# Substitutions in a minibinder against a Nocardia DUF4254 domain-containing protein

Target, a DUF4254 domain-containing protein from Nocardia: MIAPDHVRSVLPSKDELLAALRGHYLQGPLCVQAYGLSELHRLRRVEPTRAAEIDCFRSELVAEIDDWVGSQVAPGARGWPESLGAMFDRMAAASDHAFNLLMTIDPGSPRMHAAWTRLAELEIAYGELVAAVQDGRSRLPG

Starting binder: MSKEEERFEERLREFAATFKDPEEQRLAIWNMYVFFPSKEELIEFMEPIRKGWGITKEELEEIIDS

Co-folded model of the target and the binder:
């Protein structure tokens, strides 16, 4: 480890999370859980008869993410509208949807563009949240 | 690189080429970052696409870093 300050983030960066959702980076914080959510959304799409079981597994991962955040980030002035685990879950769903459409429908279609715009909007929102957590003493939530 | 990865990259390039205005191009780059382990690989992948869009390498790097 080069310096504690350089690796002091308790959350994956936007880039780490994007890679984790695809299974390409699993060594940062919460990256295994993000990949697990992505895989559960894929399984939900291909095995819909198991949806109830899969939703239970997703709930466990969401709780695991929220427990990690609670252990690492002071509870004080947190202003998130809902859990970070729920945010990871929405991003995993959007990622799975966009990648599935990329391989299955016309790339110029409005559905394709809408799916990828939604993924980008969620990733931008996550990047802003990470910046706010790192700045927690000086920035208001929301 | 596997045949499936090559097909994926082809589909991704076809998709990227459909974006015409600067805001859509920015969003396309943002989504493509997820497919590459490094900024350098994304820049290399994007080279023909950014030229077709008419943006410089420096402009592409600014979007990636945003």
């Amino acid at each position: 480890m080069i310096a504690p300050d350089h690796v002091r983030s308790v959350l994956p960066s936007k880039d780490e999370l994007l890679a984790a959702l695809r299974g390409h980076y699993l060594q940062g914080p919460l990256c295994v859980q993000a990949y697990g959510l992505s895989e559960l959304h894929r399984l939900r799409r291909v095995e819909p008869t198991r949806a109830a079981e899969i939703d239970c597994f997703r709930s466990e991962l969401v709780a695991e993410i929220d427990d990690w955040v609670g252990s690492q980030v002071a509870p004080g002035a947190r202003g998130w509208p809902e859990s970070l685990g729920a945010m990871f879950d929405r991003m995993a769903a959007a990622s799975d949807h966009a990648f599935n459409l990329l391989m299955t429908i016309d790339p110029g279609s409005p559905r394709m563009h809408a799916a990828w715009t939604r993924l980008a909007e969620l990733e931008i929102a996550y990047g802003e949240l990470v910046a706010a957590v790192q700045d927690g003493r000086s920035r208001l939530p929301g | 690189m596997s045949k499936e990865e090559e097909r994926f990259e082809e589909r991704l390039r076809e998709f990227a080429a459909t974006f015409k205005d600067p805001e859509e191009q920015r969003l396309a780059i943002w989504n493509m970052y997820v497919f590459f382990p490094s900024k350098e690989e994304l820049i290399e992948f994007m080279e023909p696409i950014r030229k077709g869009w008419g943006i410089t390498k420096e402009e592409l790097e600014e979007i990636i870093d945003s």

All structures and binding outcomes here are computed predictions, with no experimental measurements behind them.

## Design 1: W30K

W30K is predicted to make little difference to how the binder holds the target. W30, in the binder's second helix, rests against target I124, whereas lysine only grazes target L18 and E123. The contact made by the large aromatic ring therefore seems dispensable. The starting binder remains the parent sequence, which is replaced only when a design improves on it.

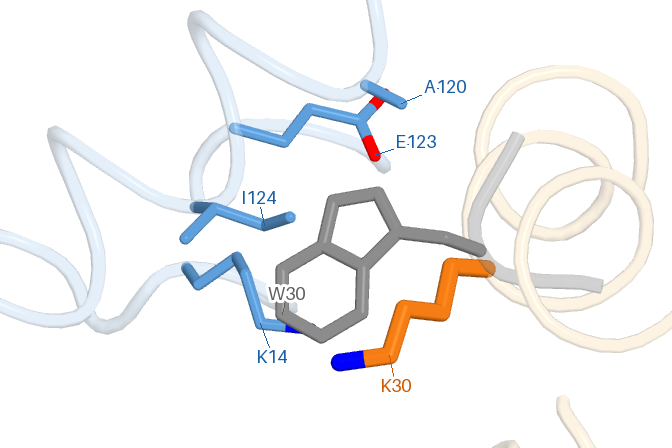
W30K near target K14, A120, E123 and I124, with the old side chain in gray, the new one in orange and target residues in blue. Dashes in these pictures mark polar contacts in a single prediction; only those that persist from model to model count as bonds in the text.

## Design 2: R7K

With R7K, affinity for the target will probably stay about where it is. In the binder's first helix, R7 just reaches target M103, and lysine settles against it more fully. Both side chains are long and positively charged, which may make them interchangeable here. The parent sequence keeps R7.

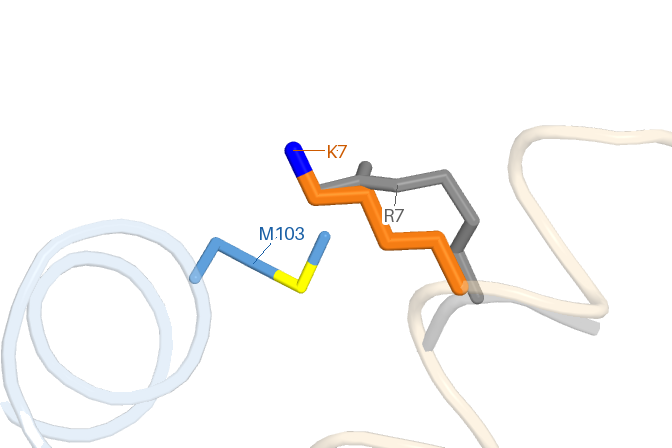
R7K beside target M103.

## Design 3: W30E

For the W30E variant, computed binding is roughly level with the parent sequence. Glutamate gives up the contact with target I124 and finds no lasting replacement. Since binder position 30 accepts either charge in place of tryptophan, it probably contributes little to the interface. W30 stays.

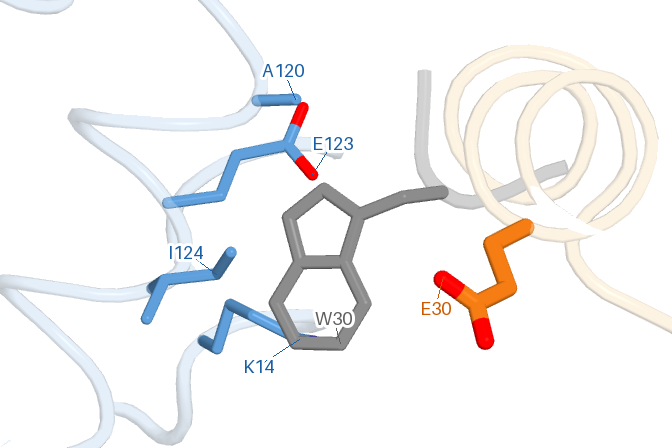
W30E with target K14, A120, E123 and I124.

## Design 4: T18I

If T18I is applied, binding is expected to go down. T18, in the binder's first helix, lies against target G108 and hydrogen-bonds to target H113. Isoleucine is similarly branched but is larger and has no hydroxyl, so the loss of that bond is a plausible cause. The variant cannot be placed reliably on the target, and it is set aside.

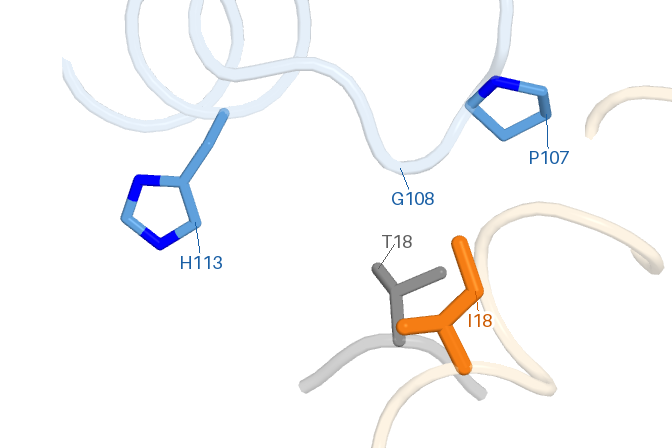
T18I with target P107, G108 and H113.

## Design 5: F15W

Once it carries F15W, the binder is predicted to hold the target more loosely. F15 projects from the first helix into a cluster of target residues: L102, P107, M112, H113 and W116. Tryptophan may be too bulky for this site, although its own contacts are unknown because the modelled complex is uncertain. F15 is retained.

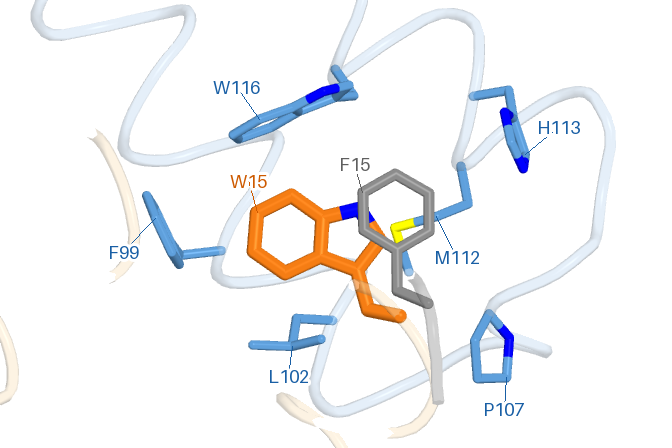
F15W among target F99, L102, P107, M112, H113 and W116.

## Design 6: F8L

Predicted affinity following F8L turns out essentially unchanged. F8, in the binder's first helix, meets target F99 and L102, while leucine meets F99 and M103. Elsewhere, binder W30 loses touch with target I124. A smaller nonpolar side chain appears to cover this hydrophobic patch adequately, but it offers no advantage and is not carried forward.

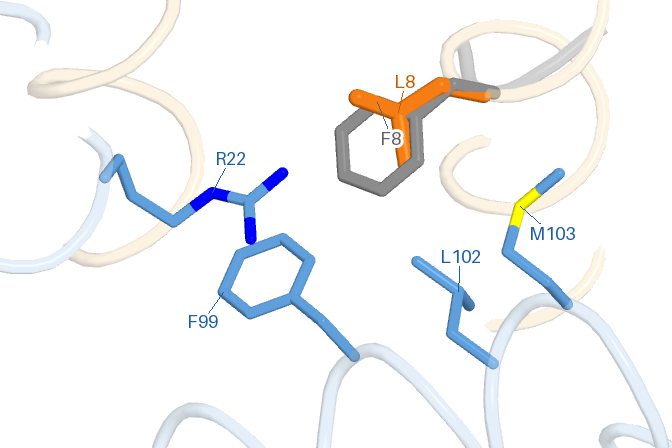
F8L with target R22, F99, L102 and M103.

## Design 7: R26N

R26N leaves the binder's predicted binding much as it was. Neither arginine nor asparagine makes a persistent target contact from this position in the second helix. Binder L27 and W30 lose their respective contacts with target A120 and I124, which suggests that neither interaction is essential. The parent sequence is unchanged.

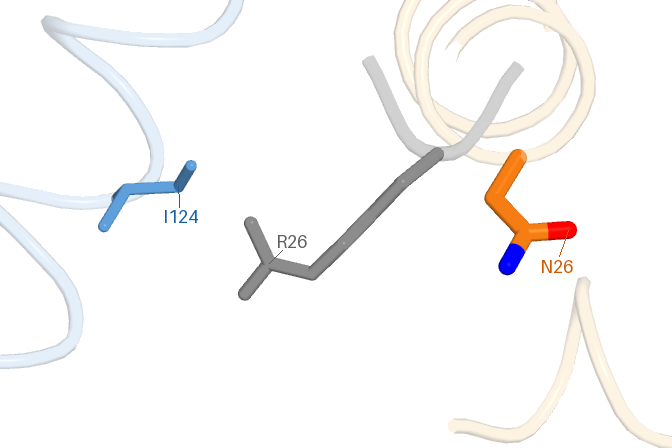
R26N shown with target I124.

## Design 8: F19V

With F19V, affinity is predicted to increase. This binder loop position touches target H113 whether it holds phenylalanine or valine. The differences arise elsewhere: binder E24 now lies against H113 and hydrogen-bonds to it, and binder V34 reaches target A19. The smaller side chain may leave room for the glutamate to approach the histidine as a polar partner. F19V enters the parent sequence.

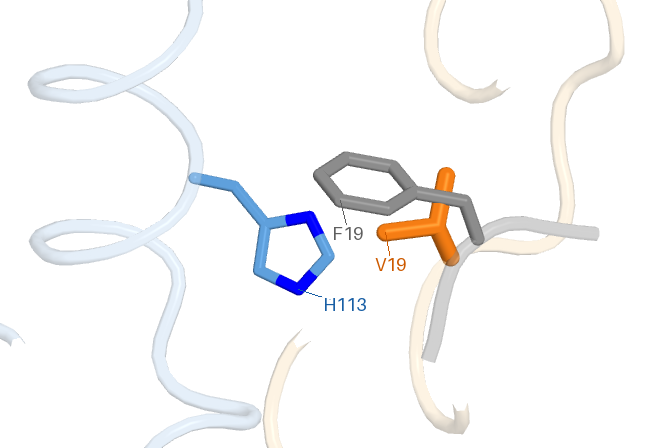
F19V beside target H113.

## Design 9: V34Y

For the V34Y variant, the computed result is a gain in binding over the parent sequence. V34, in the binder's second helix, contacts target D15, L18 and A19. Tyrosine keeps L18 and extends to target L21, R22, S95 and L119, forming a hydrogen bond with S95. The longer side chain probably helps by filling a leucine-lined recess beyond the reach of valine.

Binder N31 also gains a hydrogen bond to the backbone of target A120, while binder R11 and V19 let go of target M103 and H113, respectively. The parent sequence now carries F19V+V34Y.

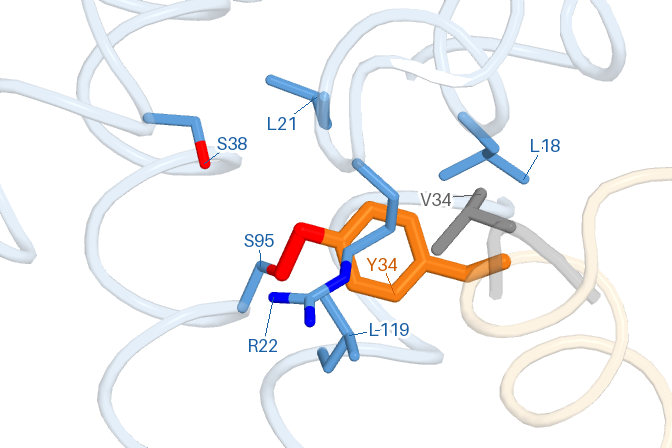
V34Y, with the old binder laid onto the new pose, among target L18, L21, R22, S38, S95 and L119.

## Design 10: R11V

If R11V is introduced, binding is expected to fall sharply. From the binder's first helix, R11 leans on target L102 and hydrogen-bonds to the backbone of target L102 and I105, where a helix gives way to a loop. Arginine is well suited to the exposed carbonyls at a helix end, whereas the short valine side chain cannot donate hydrogen bonds. No dependable bound arrangement emerges for the variant, consistent with the loss of an anchor. R11 stays.

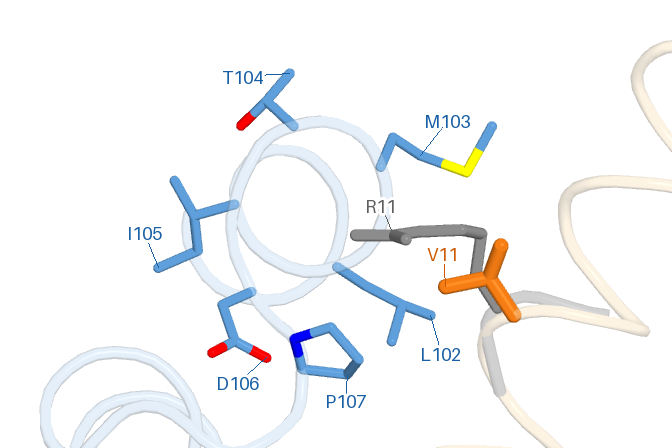
R11V, with the variant laid onto the earlier design's pose, beside target L102, M103, T104, I105, D106 and P107.

## Design 11: F15Y

With F15Y in place, the modelled binder holds the target less tightly. Tyrosine maintains contact with target M112, H113 and W116 but loses L102 and P107. The hydrogen bond from binder N31 to the backbone of target A120 also disappears. Taken together with F15W, this suggests a site that fits phenylalanine closely and accommodates neither a larger ring nor an added hydroxyl well. The substitution is dropped.

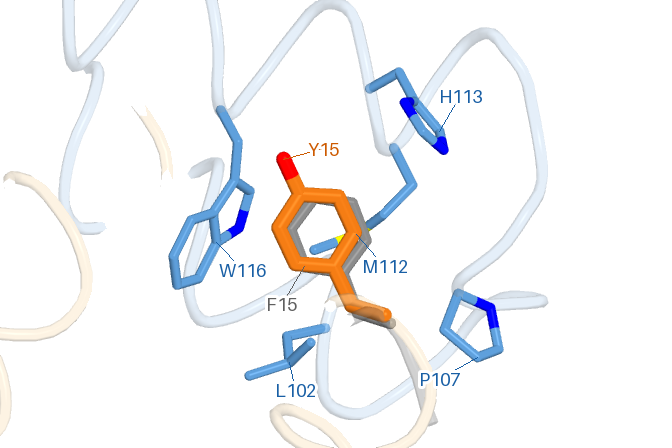
F15Y among target L102, P107, M112, H113 and W116.

## Design 12: Y34T

Computed affinity following Y34T turns out lower. Threonine touches only target D15 and L18, giving up L21, R22, S95 and L119. Binder R11 picks up target M103 and P107, and binder V19 regains target H113, but binder N31 loses its bond to target A120. Like the original valine, threonine seems too short to enter the recess, and it is less hydrophobic as well. The parent sequence keeps Y34.

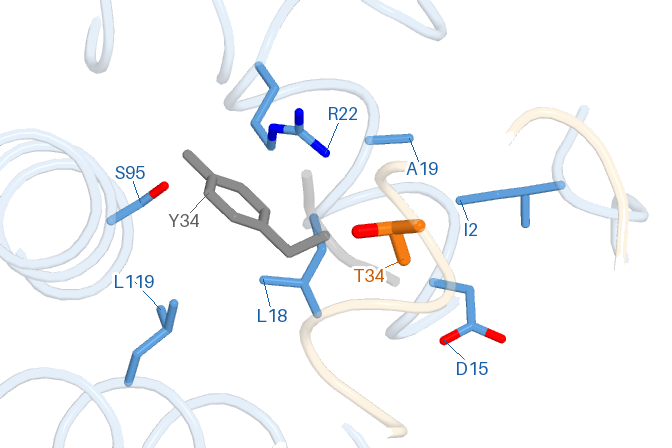
Y34T with target D15, L18, A19, R22, S95 and L119.

## Design 13: N31V

N31V makes no appreciable difference to predicted binding. N31, in the binder's second helix, sits against target W116, L119 and A120 and hydrogen-bonds to the backbone of W116 and A120. Valine keeps the same neighbors without the bonds, and binder R11 gains contact with target P107. The bonds may bring little net benefit, since an amide must shed water to form them. The substitution is not adopted.

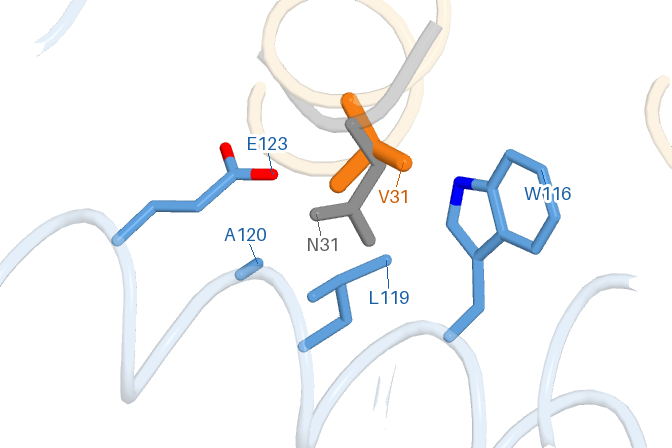
N31V facing target W116, L119, A120 and E123.

## Design 14: N31A

With N31A, affinity is expected to increase greatly. Alanine still meets target W116, L119 and A120, again without the hydrogen bonds of asparagine. Nearby, binder Y33 gains contact with target L18. Binder Y34 reaches target M91 and trades its hydrogen bond with target S95 for one with the backbone of target L119.

Because valine brings no predicted gain, removing polarity is unlikely to be the whole explanation. More probably, the small methyl group lets the second helix seat more snugly on the target. The parent sequence becomes F19V+N31A+V34Y.

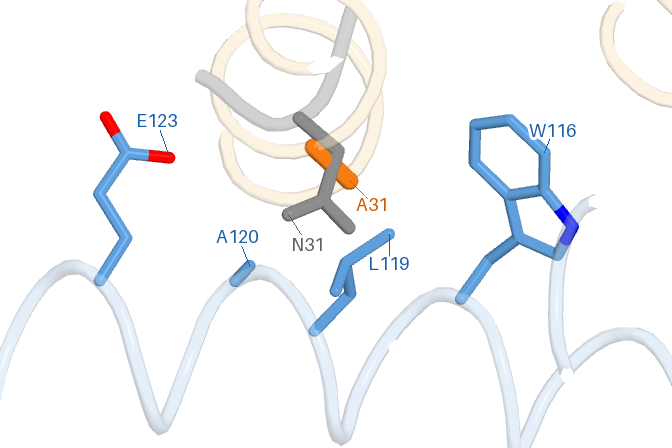
N31A facing target W116, L119, A120 and E123.

## Design 15: Y34I

For the Y34I variant, predicted binding is about on a par with the parent sequence. Isoleucine retains target L18 and L21 but loses M91, S95, L119 and E123, along with the backbone hydrogen bond. The contacts do not fully explain why this costs so little. Reaching L21, which tyrosine and isoleucine do but valine and threonine do not, may be what matters, although those shorter residues were examined only before N31A was present. Y34 is retained.

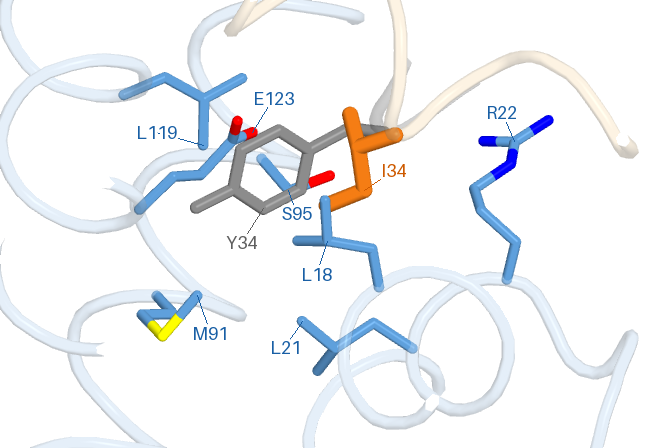
Y34I among target L18, L21, R22, M91, S95, L119 and E123.

## Design 16: F35K

If F35K is applied, computed binding goes down steeply. F35, in the binder's second helix, nestles against target S95, F99, W116 and L119. Lysine makes no stable contact, probably because a charge is costly to bury on this largely nonpolar surface.

The binder also shifts. Its L12, E24 and W30 lose packing against target W116, H113 and I124, respectively. New contacts of binder R11 with target M103 and binder W30 with target L18 evidently do not compensate, and F35 stays.

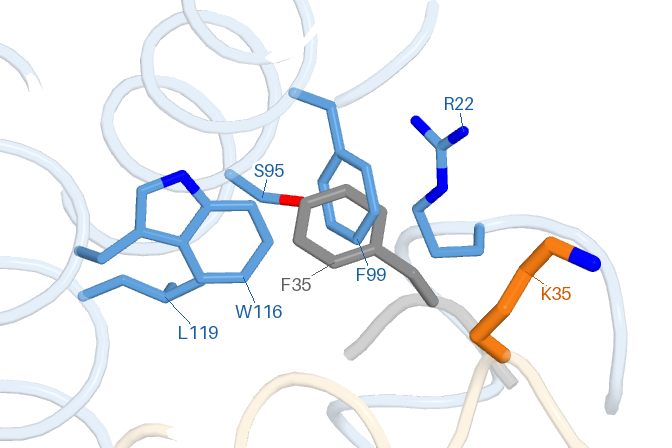
F35K with target R22, S95, F99, W116 and L119.

## Design 17: F36K

Once F36K is made, the binder is predicted to bind more weakly. F36 lies in a binder loop and only brushes target R22, while lysine has no consistent partner. Even so, the binder moves. Its L12 and T18 leave target W116 and G108, and its E24 loses the hydrogen bond to target H113. In exchange, binder R11 meets target M103, binder E23 meets target I124, and E24 forms a backbone hydrogen bond with target W116.

The slight direct contact of F36 does not explain the outcome. Its ring may instead support the binder's own fold. The parent sequence is kept.

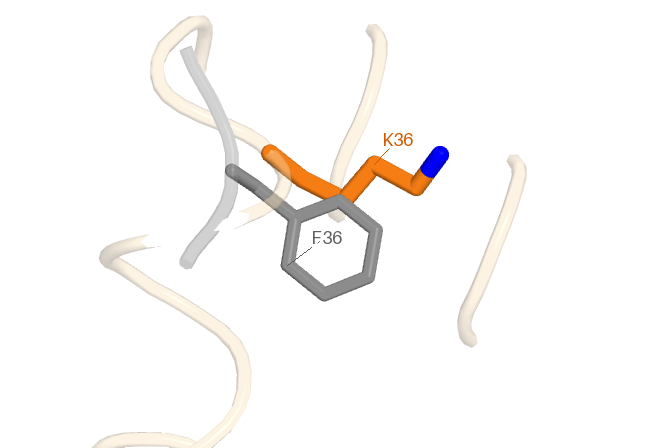
F36K, with the old binder laid onto the new pose and no target residue close enough to be drawn.

## The F19V+N31A+V34Y binder

The best design overall carries F19V+N31A+V34Y. Its interface is modelled with confidence, and it is predicted to bind far better than the starting binder.

Final sequence: MSKEEERFEERLREFAATVKDPEEQRLAIWAMYYFFPSKEELIEFMEPIRKGWGITKEELEEIIDS

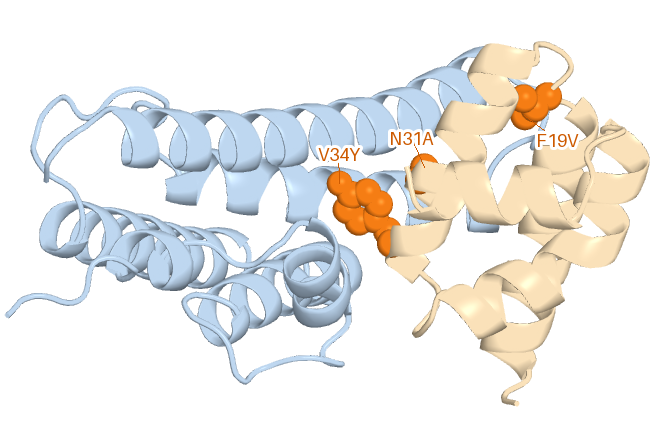
The whole final complex, with the target in pale blue, the binder in pale orange and the side chains of F19V+N31A+V34Y as orange spheres.

## What this target wants from a binder

The predictions favor a mainly hydrophobic interface, supported by well-placed hydrogen bonds. On the binder's first helix, they favor phenylalanine at position 15 for the site around target L102, M112 and W116. Arginine at 11 supplies bonds to the target backbone at L102 and I105, and threonine at 18 bonds to target H113. In the adjoining loop, valine is preferred to phenylalanine at 19, possibly because it lets binder E24 reach the same histidine.

On the second helix, the predictions favor a very small side chain at 31, with alanine facing target W116, L119 and A120. Position 34 is best served by a residue that reaches target L18 and L21, either tyrosine or, alongside A31, isoleucine. Phenylalanine at 35 covers target F99, W116 and L119.

Binder positions 7, 8, 26 and 30 tolerate the substitutions tried, without predicted benefit. The changes to avoid are enlarging F15, replacing the hydrogen-bonding side chains of R11 or T18 with nonpolar ones, shortening position 34 to valine or threonine, and putting lysine in place of F35 or F36.